Designing a minibinder against a conserved protein from Tepidicaulis marinus

The target is a conserved protein from Tepidicaulis marinus, possibly a single domain of it. Its site comprises an exposed strand, an adjoining loop and nearby helices, mixing hydrophobic and charged side chains.

Target sequence: MKTLNVRVTSRAGVKAGVLKAMKNAQSGKKVGAKPLLTFSSYEDMHRVLAPARLQIVAALAGKGALSIREVARRLGRDVKGVHTDITRLINAGVIDRTEEGVSFPYDQLHMEVDIGAAA

Starting binder, 91 residues: MSEREEELLRLLIELRDNAEAAQVVFEALLLGYPDLSEEAVERAAEALMEALRRSGYEDPSSRFNPEDLGIMVIRFRRGGEEYLLGVNIGR

Modelled complex:
């Protein structure tokens, strides 16, 4: 299963990550780079992945490539609005344009949001 | 650039043999310092791509449009699969 991970992380989470990365590097532990789209706030993540755009991702997951018109038909939405949303998703790297249409090249999107005390 | 920004960029360059650690520092630099110049963002992306190449990842490339969504996107390949790393710089 291929997953696109989306994460909203705090500044404390950022600091903890740097310390862990240095500890792993010192131990010689090798862990591969992971597919990840990271935001510093929920508001920034929402600007990219608002509910209407998540519906587009869901329509594409596991379907291979679809035309923009076919995505709009499946969602019951107007083509112009879907085209705008798809363009934003492509610019964010979430979905791809191919010769056969647009696709979400993952099986799922996983979101993790840390909300807590500022560190 | 602030002293902390310079420290993190230097650390990122020094981590060229450990792509996971470089990825974490790259994210920390971009997420923690949204006012980085486009030149500094591009230098950070180049450093991460070098770490990816040295760790056996193939064909890393970057794309950044600060005027649009402000997401720096790195694409790379391994084992016949293409992968994405993206960091939103606070547009």
């Amino acid at each position: 299963m291929k997953t696109l991970n989306v994460r909203v992380t705090s500044r404390a989470g950022v600091k903890a990550g740097v310390l862990k990365a240095m500890k792993n590097a010192q131990s010689g532990k090798k862990v591969g780079a992971k597919p990840l789209l990271t935001f510093s706030s929920y508001e920034d993540m929402h600007r990219v992945l608002a509910p209407a755009r998540l519906q587009i991702v869901a329509a594409l997951a596991g379907k291979g490539a679809l035309s923009i018109r076919e995505v709009a038909r499946r969602l019951g939405r107007d083509v112009k609005g879907v085209h705008t949303d798809i363009t934003r998703l492509i610019n964010a790297g979430v979905i791809d344009r191919t010769e056969e249409g647009v696709s979400f090249p993952y099986d799922q999107l996983h979101m993790e949001v840390d909300i807590g005390a500022a560190a | 650039m602030s002293e902390r920004e310079e420290e993190l960029l230097r650390l990122l360059i020094e981590l060229r043999d450990n792509a996971e650690a470089a990825q974490v520092v790259f994210e920390a630099l971009l997420l923690g310092y949204p006012d980085l110049s486009e030149e500094a963002v591009e230098r950070a992306a180049e450093a991460l791509m070098e770490a990816l190449r040295r760790s056996g990842y193939e064909d890393p490339s970057s794309r950044f449009n600060p005027e649009d969504l402000g997401i720096m996107v790195i694409r790379f390949r391994r084992g016949g699969e293409e992968y994405l790393l993206g960091v939103n710089i606070g547009r």

All structures and binding outcomes here are computed, not measured in the lab. The binder's third strand pairs with the backbone of target L36 and T38, while its second helix lies against target V14, G17 and A21. Each trial makes replacements in the template, the best binder so far.

Trial 1 is G32->L/L84->R. Binder G32, in the second helix, only grazes target R11. Binder L84, in the third strand, pairs with target L36 and rests on G93. The variant is predicted to bind better and becomes the template. The new leucine packs against target R11, V14 and K15. The arginine keeps the strand pairing, contacts target L4, hydrogen bonds to Y106 and the G93 backbone, and forms a salt bridge with D96. Both longer side chains reach more of the target, so either could explain the gain.

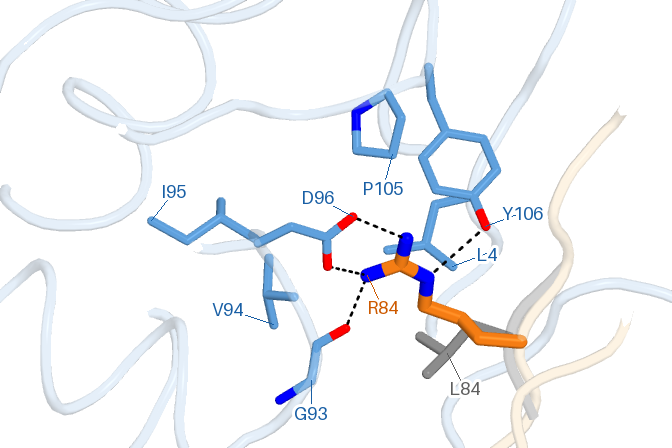
L84->R near target G93, D96 and Y106, with the old side chain gray, the new one orange and target residues blue. The close-ups each come from a single predicted structure, whose polar contacts are dashed; the text follows the consensus of the predictions, so the two can differ.

Trial 2 is R75->Q, in the second strand, where the arginine forms a salt bridge with target D96. Predicted affinity stays level, and the template stands. Glutamine only brushes that aspartate. The bridge appears dispensable, perhaps because binder R84 already pairs with the same charge.

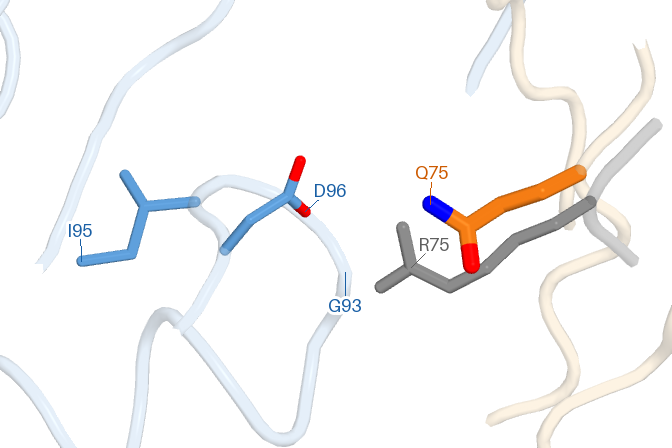
R75->Q near target G93, I95 and D96.

Trial 3 is Q23->K/R84->A. Binder Q23, in the second helix, hydrogen bonds to the backbone of target K34, and binder R84 holds its network around target D96 and Y106. With these replacements, the binder is expected to underperform the template. Both new residues make only glancing contact. Losing the arginine's network is a likely cost, though placing lysine beside target K34 may also hurt.

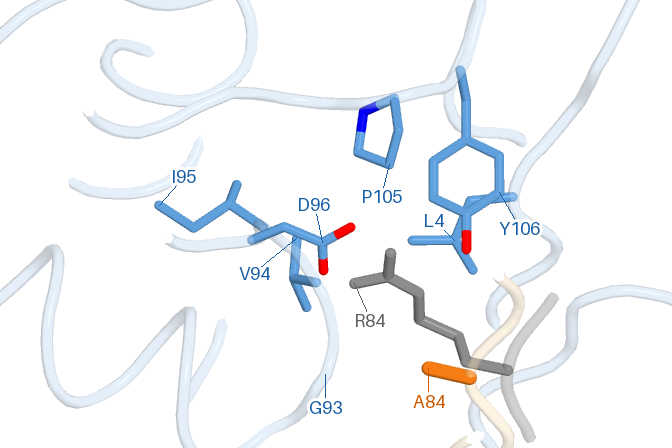
R84->A near target L4, D96 and Y106.

Trial 4 is I71->S/R84->F. Binder I71, in the second strand, rests on target A92, while binder R84 bridges to target D96. The pair seems to diminish modelled affinity. Serine gives up the hydrophobic contact. Phenylalanine packs against target G93 and Y106 but cannot supply the arginine's polar bonds. Either loss could be responsible.

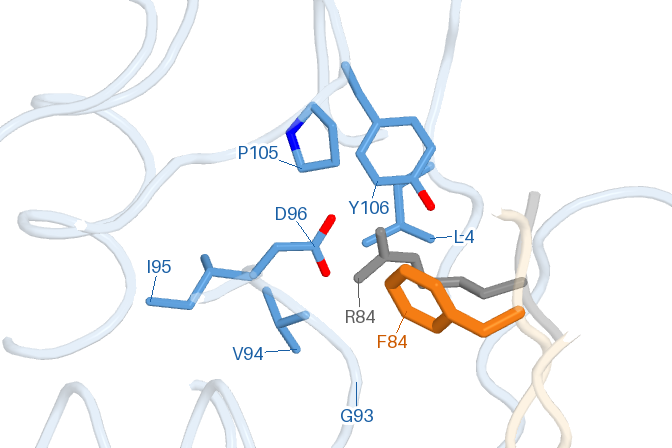
R84->F near target G93, D96 and Y106.

Trial 5 is E81->D/G90->A. Binder E81, in the third strand, forms a salt bridge with target K2, and binder G90, in a loop, grazes target D44. This variant is predicted to bind about the same and is not kept. The shorter acid still reaches the lysine, and alanine adds little contact.

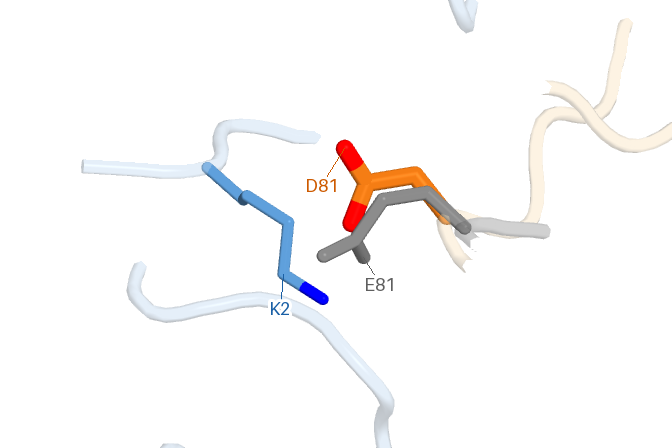
E81->D beside target K2.

Trial 6 is A28->L/L69->F. Binder A28, in the second helix, lightly touches target V14 and V18, and binder L69, in a loop, lies against target R88. Predicted affinity falls relative to the template. The leucine now packs on both valines, and the ring meets target R47, V48, R88 and A92, but binder L32 loses its backbone hydrogen bond to target R11. The bulkier residue at 28 may displace the helix, although this pair cannot establish that.

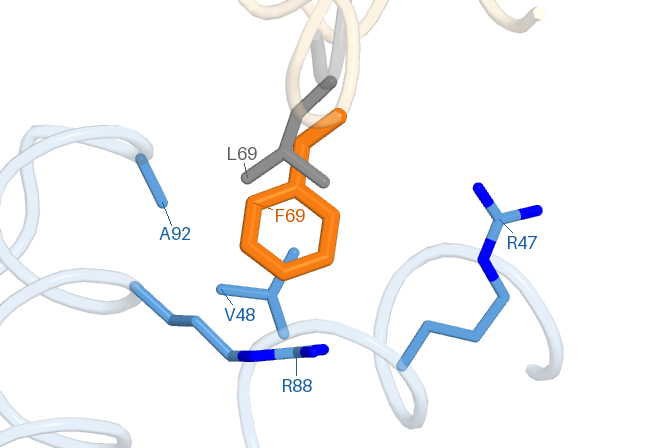
L69->F among target R47, V48, R88 and A92.

Trial 7 is Q23->E/F76->Y. Binder Q23 bonds to the target K34 backbone, and binder F76, in the second strand, rests on target A33. Carrying both, the binder is expected to outbind the template, which it replaces. Tyrosine keeps the contact, while glutamate has no stable partner. Elsewhere, binder E27 gains a hydrogen bond to target T38, and binder Y83 settles on target A33. An added negative charge may suit this lysine-rich loop, but the contacts offer no clear explanation.

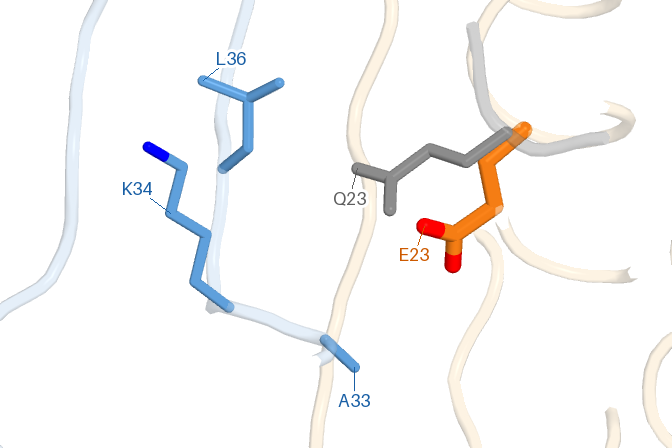
Q23->E near target A33, K34 and L36.

Trial 8 is E27->S, in the second helix. The glutamate forms a salt bridge with target R7 and a hydrogen bond with T38. The replacement seems to leave predicted affinity intact, and the template is unchanged. Serine makes no lasting contact, so those bonds apparently add little, perhaps because water competes for them.

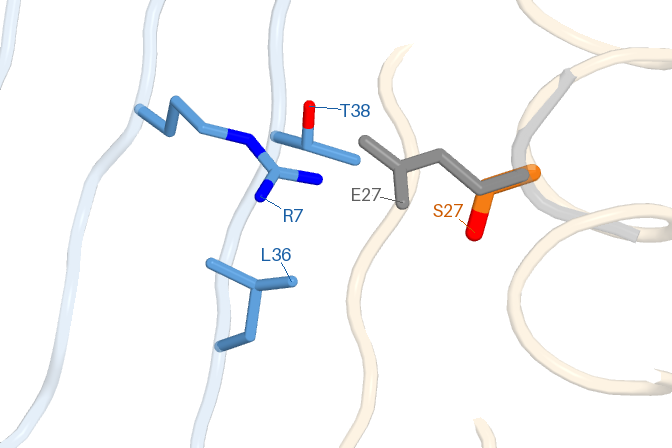
E27->S near target R7, L36 and T38.

Trial 9 is L32->A/R84->L. Binder L32 covers target R11, V14 and K15, and binder R84 engages target D96 and Y106. The variant is predicted to bind far worse. Alanine only skims target V14, and leucine retains just the strand pairing and the contact with target G93. Binder L15 and V24 also lose packing on target M22 and V18. This largely undoes trial 1, probably weakening both areas at once.

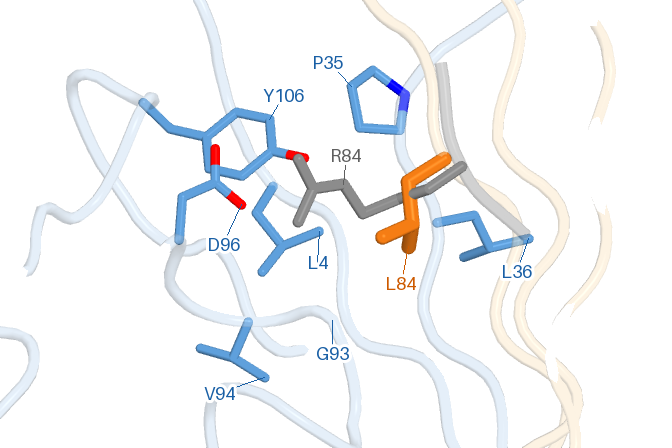
R84->L near target L36, G93, D96 and Y106.

Trial 10 is N65->R/V87->P. Binder N65, in a loop, grazes target N91, and binder V87, in the third strand, packs against target T38. Computed affinity falls sharply. The arginine finds no stable partner, and proline hardly reaches the threonine. Proline lacks a backbone NH and fits poorly within strands, making it the likelier cause, though it is not tested alone.

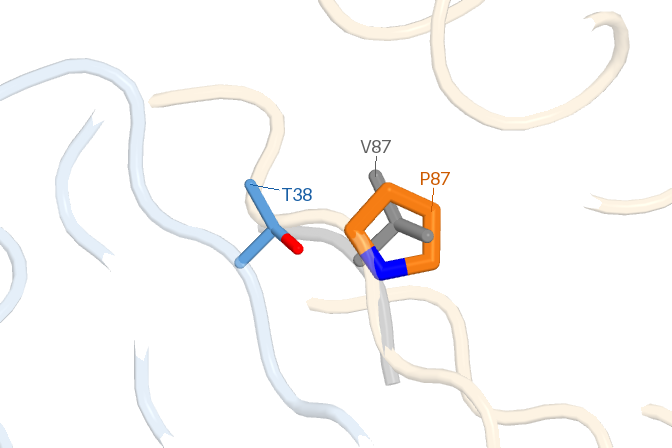
V87->P beside target T38.

Trial 11 is L31->I/R84->D. Binder L31, in the second helix, touches target V14, T38, F39 and S40, while binder R84 pairs with target D96. With these included, the binder is expected to trail the template by a wide margin. Isoleucine loses target F39, and aspartate trades the arginine's network for a like charge beside target D96. Repulsion is a plausible cause, with poorer helix packing possibly adding to it.

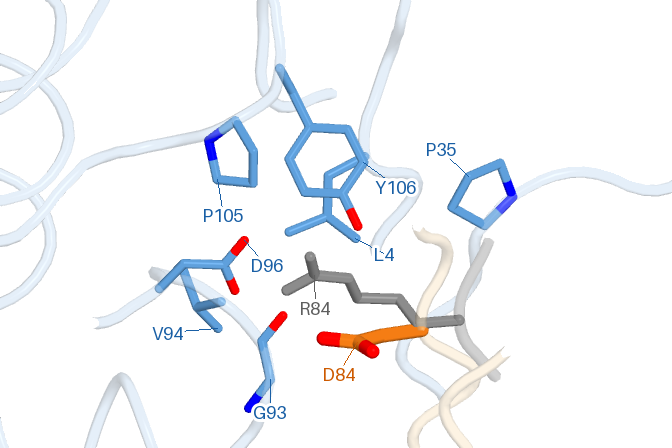
R84->D near target G93, D96 and Y106.

Trial 12 is L69->F alone. In the current template, the leucine touches target R47 and V48. The replacement seems to enhance predicted affinity and is carried forward. The ring keeps both contacts and adds target R88, probably because a broad aromatic face packs well against arginine side chains. This points to A28->L as the problem in trial 6, although the template has changed since.

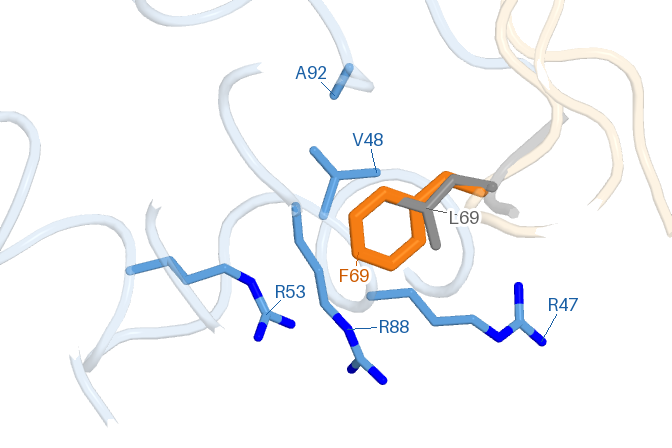
L69->F among target R47, V48, R53 and R88.

Trial 13 is L32->R. The leucine packs against target R11 and V14, and its backbone hydrogen bonds to that arginine. This variant is predicted to bind worse. Those contacts disappear, leaving a positive charge close to target R11. Lost packing and repulsion probably both count.

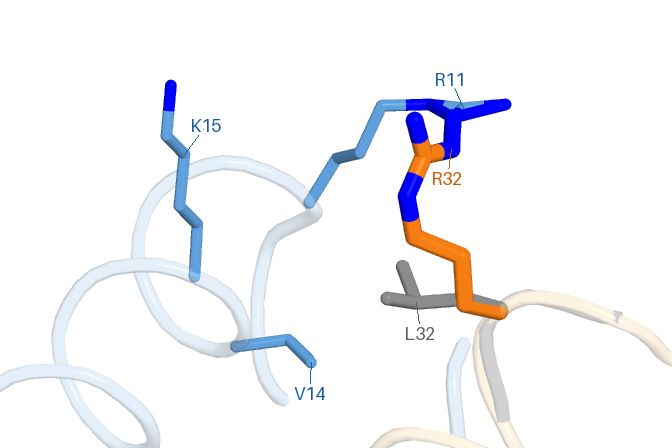
L32->R near target R11, V14 and K15.

Trial 14 is R63->E/R75->Y. Binder R63, in the first strand, hydrogen bonds to target N91, and binder R75 bridges to target D96. Predicted affinity rises, and the pair joins the template. Glutamate has no persistent contact, and tyrosine only brushes target I90 and G93. Binder N65 and Y83 gain packing on target N91 and K34, respectively. Less positive charge may suit a site rich in basic residues, but the direct contacts do not explain the gain.

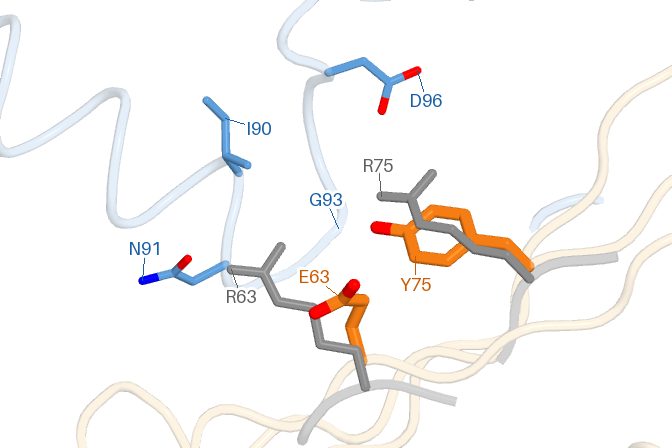
R63->E/R75->Y near target I90, N91, G93 and D96.

Trial 15 is F69->L, where the ring lies against target R47, V48 and R88. With leucine, the binder is expected to underperform the template. The smaller side chain loses target R88, mirroring trial 12 and supporting the idea that the ring's reach matters.

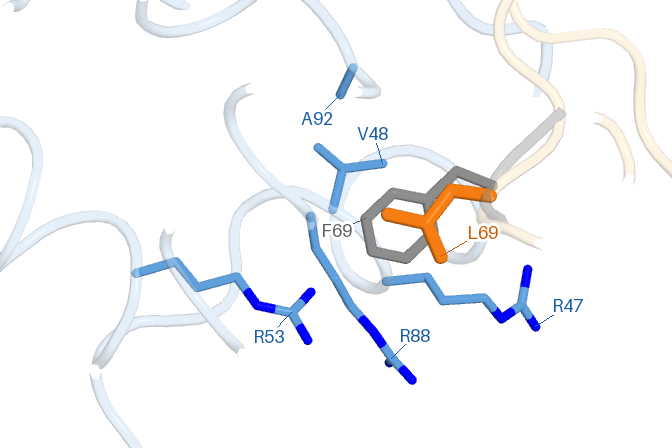
F69->L among target R47, V48, R53 and R88.

Trial 16 is L11->H/Y83->E. Binder L11, in the first helix, packs on target M22, and binder Y83, in the third strand, covers target A33 and K34. The pair seems to diminish modelled affinity greatly. Histidine still meets the methionine, but glutamate only skims target K34 and P35. Binder L15 and V87 also lose their packing on target M22 and T38. Polar residues probably serve these hydrophobic contacts poorly, though the two effects cannot be separated.

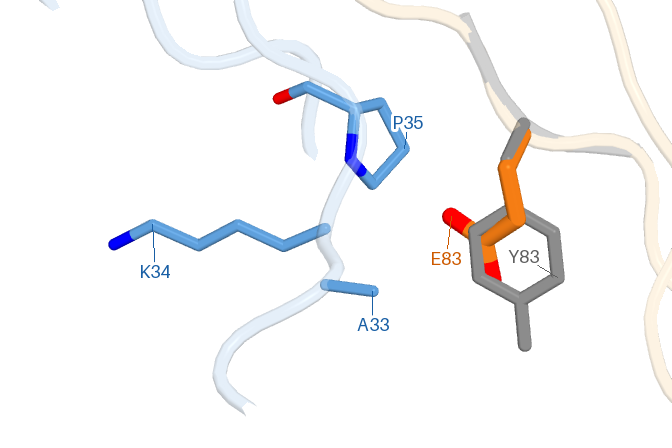
Y83->E near target A33, K34 and P35.

The best design comes from trial 14 and carries Q23->E/G32->L/R63->E/L69->F/R75->Y/F76->Y/L84->R. It is predicted to bind far better than the starting binder, with a confidently modelled interface.

Final sequence: MSEREEELLRLLIELRDNAEAAEVVFEALLLLYPDLSEEAVERAAEALMEALRRSGYEDPSSEFNPEDFGIMVIYYRRGGEEYRLGVNIGR

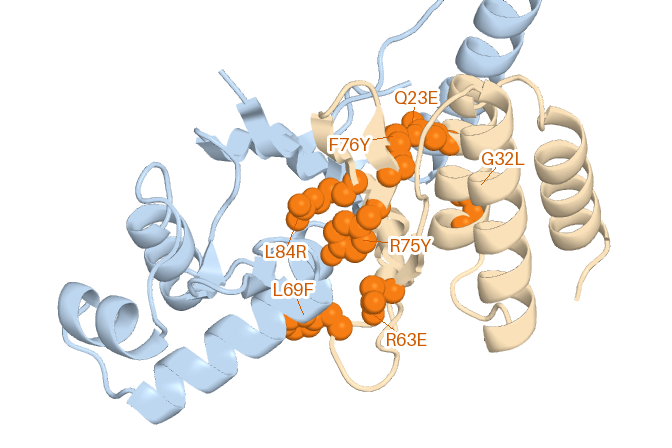
The whole final complex, with the target pale blue, the binder pale orange and side chains that differ from the start as orange spheres.

The predictions favor a binder whose third strand pairs with target L36 and T38 through positions 84, 86 and 88. They favor leucine at binder 32, against target R11, V14 and K15, and phenylalanine at binder 69, against target R47, V48 and R88. Both positions have support from single replacements. Arginine at binder 84, reaching target D96 and Y106, also looks important: every variant lacking it fares worse, though each carries a second change.

On evidence from pairs alone, the predictions favor keeping hydrophobic packing at binder 11, 31, 71 and 83, a small residue at 28, and glutamates at 23 and 63 alongside tyrosines at 75 and 76. The salt bridges from binder 27 and 75 appear optional. The changes to avoid are a positive charge at binder 32 and, less certainly, an acid at 83 or 84 or a proline within the pairing strand.